User: The target is a TPM domain-containing protein from Desulfobulbaceae.

Target sequence: MKNKKIEALYQETMVFLRYAVPEKNLSGAMQVVDRYREDIPGLLLLREYYRSLPEVREEAVERVVEMASYQGVMLFAVITEGYEYLYVVEKERVVYIGESGHEVDEELLAFFGFPAHEDYHRACRLLREHEVYRGTSKAASGRCPACFALEGEFHQFGCPVEVCPWCFGQLNRCNCRFDQLGVEQIGDEKEIARFQRLLTEKGRIRFRQDQAPAYPGLGDGLDPGDPAA

Starting minibinder: MSEFEEEALARVREILDEFEEEKGMPVEINLIPVELDGGLRYYLEWSVELLDTGEKERNSIIFTKESLDDALDYVRDFVDEF

All structures and effects on binding here are computed, not measured, reflecting a prediction model's judgment of the interface.

What does Val34Ala do to the binder?

Model: Val34, on the first strand, rests against the target's Glu189 and Ile192. Alanine is predicted to diminish binding sharply, leaving no reliable bound arrangement. It is probably too short to cover this patch.

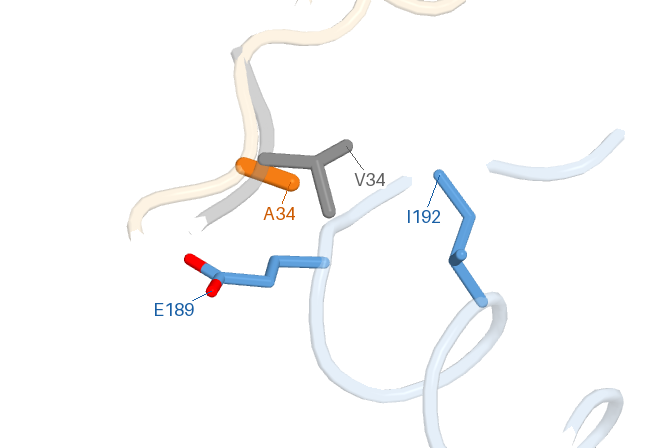
Val34Ala overlaid on the earlier pose, with the old side chain gray, the new one orange, and target Glu189 and Ile192 blue. Only one of the repeated predictions is pictured each time, with dashes for its possible hydrogen bonds; only those that persist from model to model count as bonds in the text.

User: And Ile62Val?

Model: Ile62, on the third strand, touches target Phe157 and Gly158, and its backbone hydrogen-bonds to Lys91. The calculation favors valine, making this the running best. Both packing contacts survive without the hydrogen bond, so the smaller side chain may simply fit more comfortably.

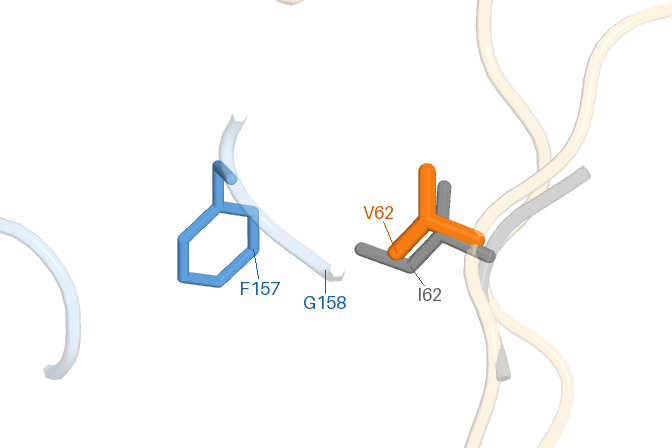
Ile62Val beside target Phe157 and Gly158.

User: What about Glu45Asn + Arg58Glu?

Model: Glu45, on the second strand, and Arg58, on the third, both touch target Phe178. Arg58 also forms a salt bridge with target Glu184 and hydrogen-bonds to its backbone. The pair is strongly disfavored, and the binder's placement becomes uncertain. Repulsion from Glu184 could contribute, but neither change is isolated.

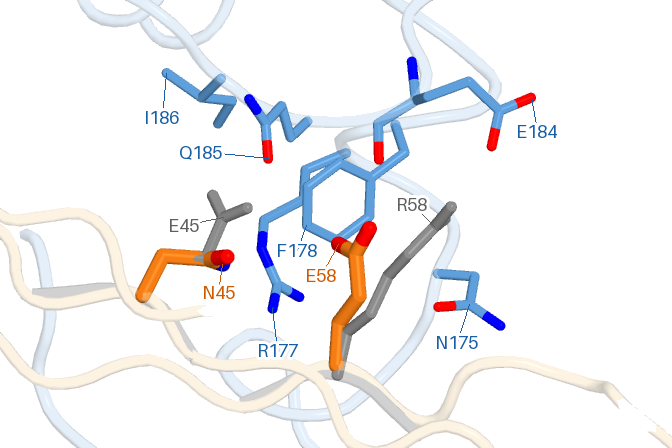
Glu45Asn + Arg58Glu overlaid on the earlier pose, near target Phe178 and Glu184.

User: How does Val34Leu + Glu45Tyr fare?

Model: Val34 contacts target Glu189 and Ile192, while Glu45 meets target Phe178. Predicted binding drops steeply, with no dependable complex. Both replacements are bulkier, so either might crowd the interface.

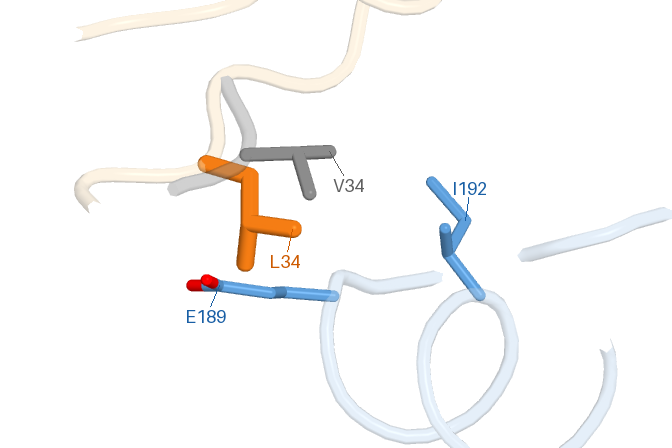
Val34Leu overlaid on the earlier pose, near target Glu189 and Ile192.

User: What happens with Tyr74Arg?

Model: Tyr74, on the second helix, lies against target Pro160 and Pro216 and hydrogen-bonds to Asn172. Arginine is predicted to diminish binding. It retains only Pro160, and binder Asn59 stops packing against target Arg173. A flat aromatic ring probably suits these prolines better than a flexible, charged chain.

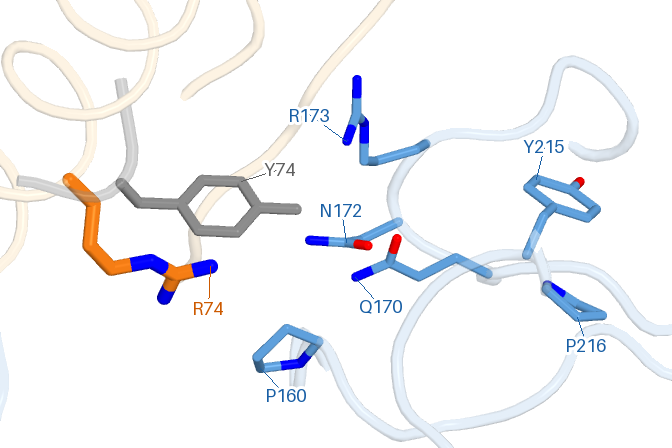
Tyr74Arg with target Pro160, Asn172 and Pro216.

User: And Glu28Leu?

Model: Glu28, on the first strand, only grazes target Gln185. The calculation heavily disfavors leucine and cannot place the binder reliably. So faint a contact does not explain the loss.

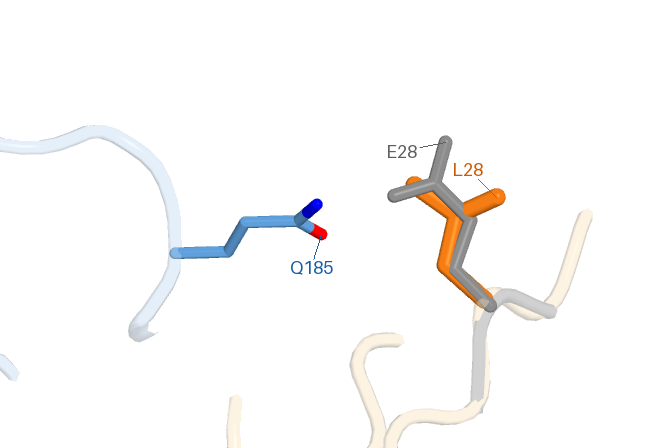
Glu28Leu overlaid on the earlier pose, near target Gln185.

User: What does Val34Met + Leu36Ser do?

Model: Val34 covers target Glu189 and Ile192, and Leu36, in the following loop, leans on target Phe157. Together the changes are predicted to diminish binding greatly, and no clear complex emerges. Methionine may be too long, or serine may sacrifice hydrophobic contact.

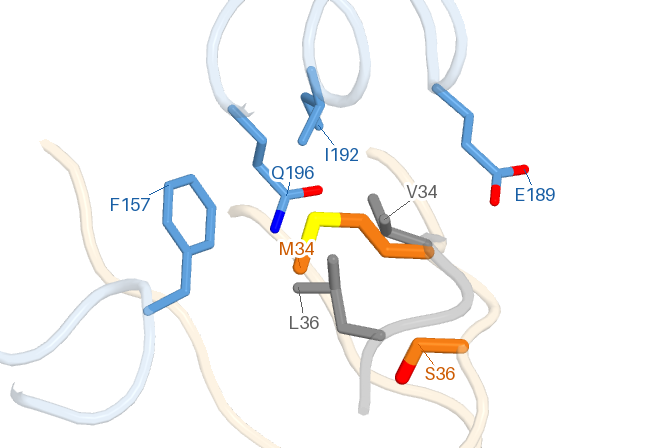
Val34Met + Leu36Ser overlaid on the earlier pose, near target Phe157, Glu189 and Ile192.

User: What about Arg58Gln?

Model: Arg58 engages target Phe178 and Glu184. Glutamine is strongly disfavored, leaving the docking unresolved. It lacks arginine's positive charge and offers less flat surface to the phenylalanine ring, either of which could matter.

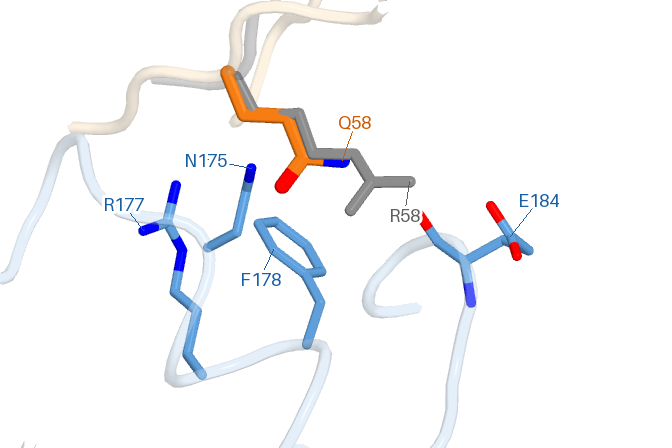
Arg58Gln overlaid on the earlier pose, near target Phe178 and Glu184.

User: And Glu45Lys?

Model: Glu45 sits against target Phe178. With lysine, predicted binding falls far below the running best, and the arrangement is uncertain. A positive charge is probably unwelcome near target Arg177.

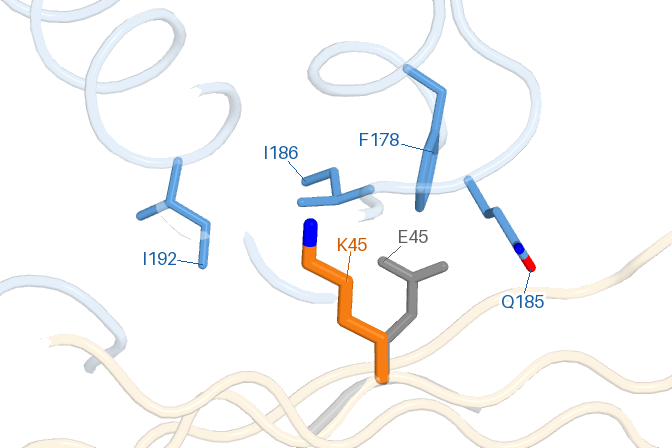
Glu45Lys overlaid on the earlier pose, near target Phe178 and Ile186.

User: How about Leu36Lys?

Model: Leu36 touches target Phe157. Lysine is predicted to diminish binding severely, with no trustworthy placement. This aromatic patch likely prefers a nonpolar neighbor, which would also fit the serine-containing variant.

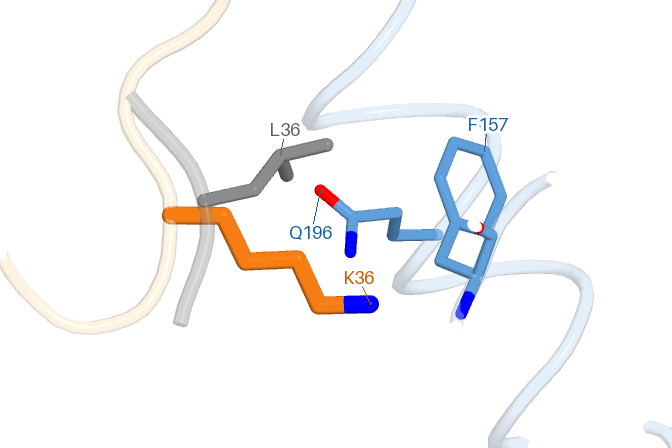
Leu36Lys overlaid on the earlier pose, near target Phe157 and Gln196.

User: What happens with Ser60Tyr?

Model: Ser60, on the third strand, hydrogen-bonds to target Asn172 through its backbone and side chain. Tyrosine is predicted to boost binding greatly and joins Val62 in the running best. The binder's backbone bonds persist, while the ring settles against target Asn172, Arg177 and Phe195, apparently filling space that serine leaves empty.

Target Arg177 also gains a salt bridge with binder Glu45 and a hydrogen bond to the backbone of binder Arg58, although binder Asn59 loses its packing against target Arg173.

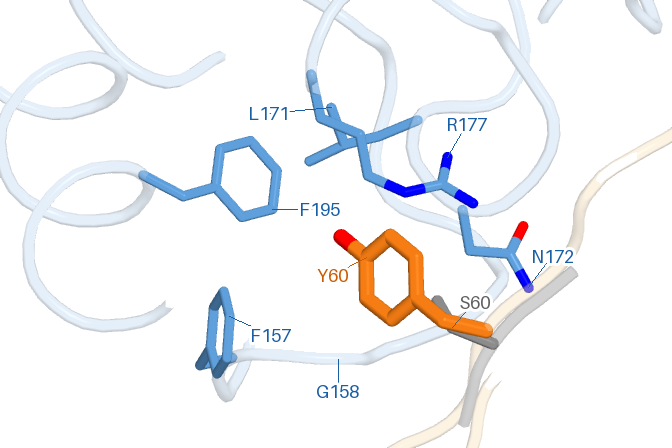
Ser60Tyr among target Asn172, Arg177 and Phe195.

User: And Arg11Leu + Asn59Ser?

Model: Arg11, on the first helix, has no lasting target contact, while Asn59, on the third strand, hydrogen-bonds to target Arg173. The calculation favors the pair, and both enter the running best.

Leu11 likewise makes no consistent contact, but Ser59 bonds to the backbone of target Asn172. Binder Tyr43, Ser67 and Phe78 gain packing against target Phe157, Glu92 and Arg173, respectively, while binder Tyr43 and Arg58 lose hydrogen bonds to target Arg177. Serine may let the interface settle differently, though the credit cannot be divided between the changes.

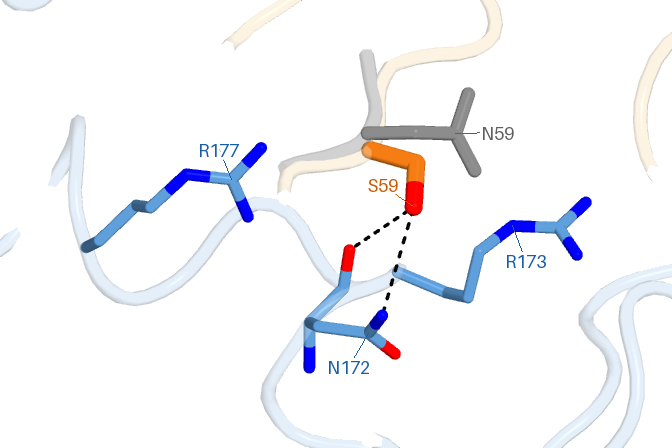
Asn59Ser with target Asn172, Arg173 and Arg177.

User: What does Glu45Asp do?

Model: Glu45 now pairs with target Arg177 and touches Phe178. Predicted binding is essentially unchanged, so the running best keeps glutamate. Aspartate preserves the salt bridge but loses Phe178, suggesting that charge matters more than length.

Elsewhere, binder Glu28, Ser59 and Tyr60 gain contacts with target Gln185, Arg177 and Leu171, respectively, perhaps offsetting hydrogen bonds that binder Asn30 and Arg58 lose to the target's backbone.

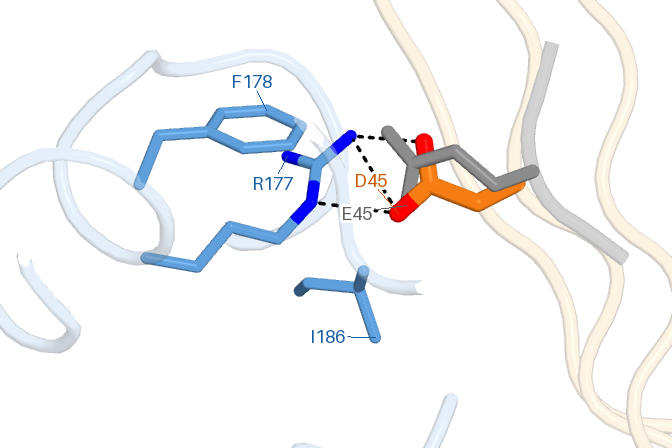
Glu45Asp beside target Arg177, Phe178 and Ile186.

User: And Glu45Phe?

Model: This replaces the same partner of target Arg177 and Phe178. It is heavily disfavored by the calculation, which finds no convincing complex. Phenylalanine cannot form the salt bridge and may be too bulky.

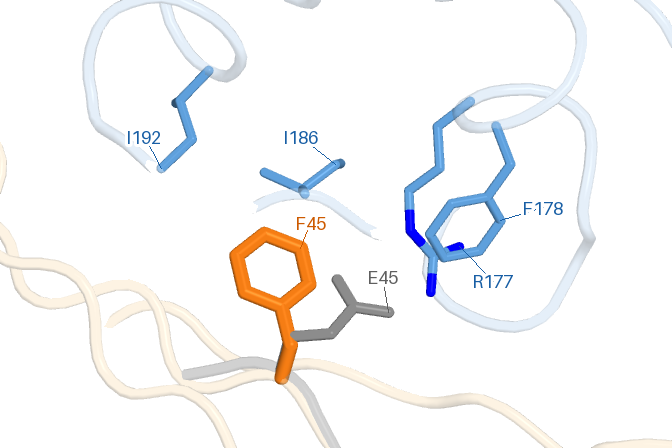
Glu45Phe overlaid on the earlier pose, near target Arg177 and Phe178.

User: How does Val34Ile + Arg58Glu fare?

Model: Val34 meets target Glu189 and Ile192. Arg58 touches target Phe178 and now hydrogen-bonds to Asn175 as well as Glu184's backbone. A large loss of binding is predicted, with the docking unclear. Charge reversal near Glu184 is a plausible cause, but isoleucine's extra bulk could contribute.

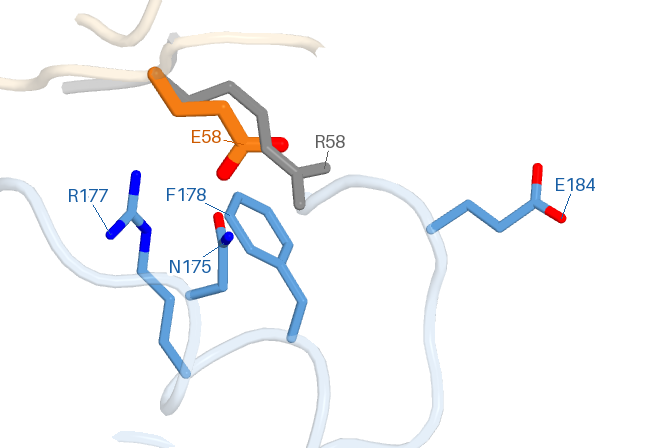
Arg58Glu overlaid on the earlier pose, near target Asn175, Phe178 and Glu184.

User: What about Arg58His?

Model: Arg58 contacts target Asn175, Phe178 and Glu184. Histidine comes out about level in the calculation, so arginine stays. Only the Phe178 contact remains, suggesting that a flat group against that ring can suffice without the hydrogen bonds, at least in this running best.

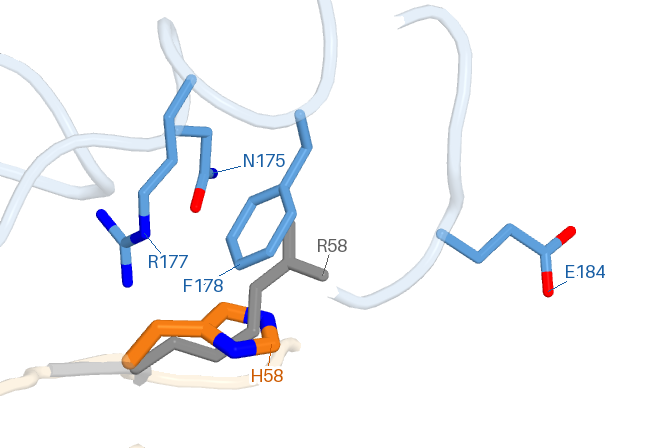
Arg58His with target Asn175, Phe178 and Glu184.

User: And Gly38Met?

Model: Gly38, in a loop, hydrogen-bonds through its backbone to target Arg93. Methionine makes little difference to predicted binding and is not carried forward. It keeps that bond and reaches target Val73 and Phe111, so added contact does not guarantee a gain.

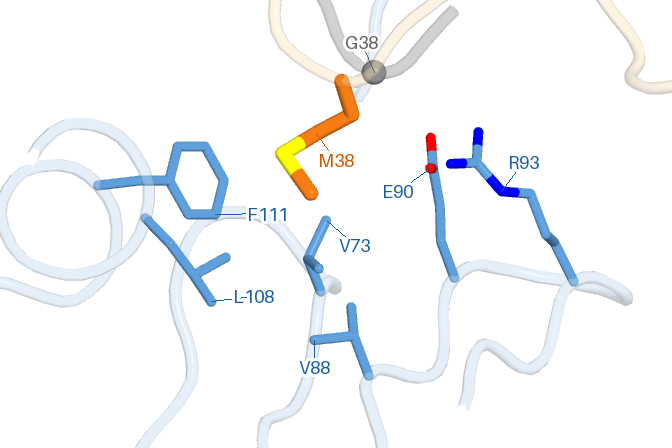
Gly38Met near target Val73, Arg93 and Phe111.

User: What happens with Arg41Glu + Arg58Gln?

Model: Arg41, on the second strand, forms a salt bridge with target Glu90 while lying near the like-charged Arg93. Binder Arg58 engages target Asn175, Phe178 and Glu184. The pair is predicted to diminish binding sharply, leaving no reliable placement. Glutamate may repel Glu90, but Arg58Gln alone is strongly disfavored in an earlier design and could account for the result.

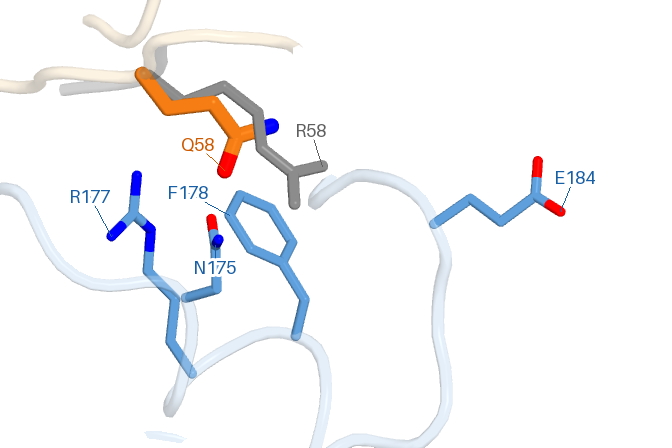
Arg58Gln overlaid on the earlier pose, near target Asn175, Phe178 and Glu184.

User: Which design is best overall, and what does this target want?

Model: The best carries Arg11Leu + Asn59Ser + Ser60Tyr + Ile62Val, and the calculation strongly favors it over the start, with a confidently predicted interface.

Final sequence: MSEFEEEALALVREILDEFEEEKGMPVEINLIPVELDGGLRYYLEWSVELLDTGEKERSYIVFTKESLDDALDYVRDFVDEF

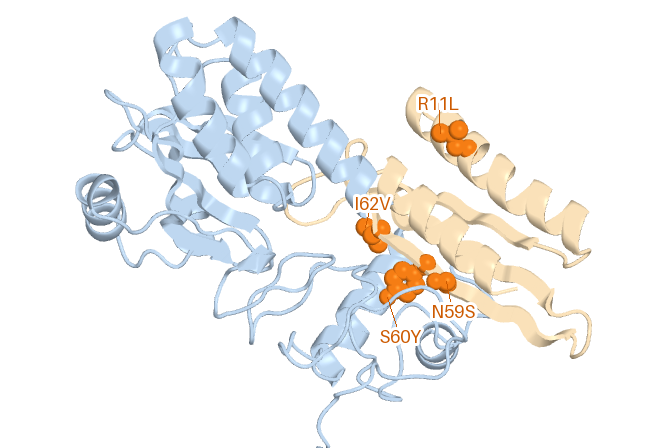
The final complex, with the target pale blue, the binder pale orange, and side chains that differ from the start as orange spheres.

The predictions favor an interface carried mainly by the binder's strands. Position 60 suits tyrosine, with its backbone bonded to target Asn172 and its ring against Arg177 and Phe195. Valine suits position 62, against target Phe157 and Gly158, and position 34, against target Glu189 and Ile192. Position 45 prefers an acid facing target Arg177, and position 58 arginine or histidine against target Phe178. Binder Ser59 and Leu11 are supported only as a pair.

Around this core, the predictions favor keeping the binder's nonpolar Leu36, aromatic Tyr74 and, for unclear reasons, Glu28. They argue against alanine at 34, lysine at 36 or 45, phenylalanine at 45 and glutamine at 58. Larger residues at 34 and glutamate at 41 or 58 are also suspect, though they appear only in disfavored pairs.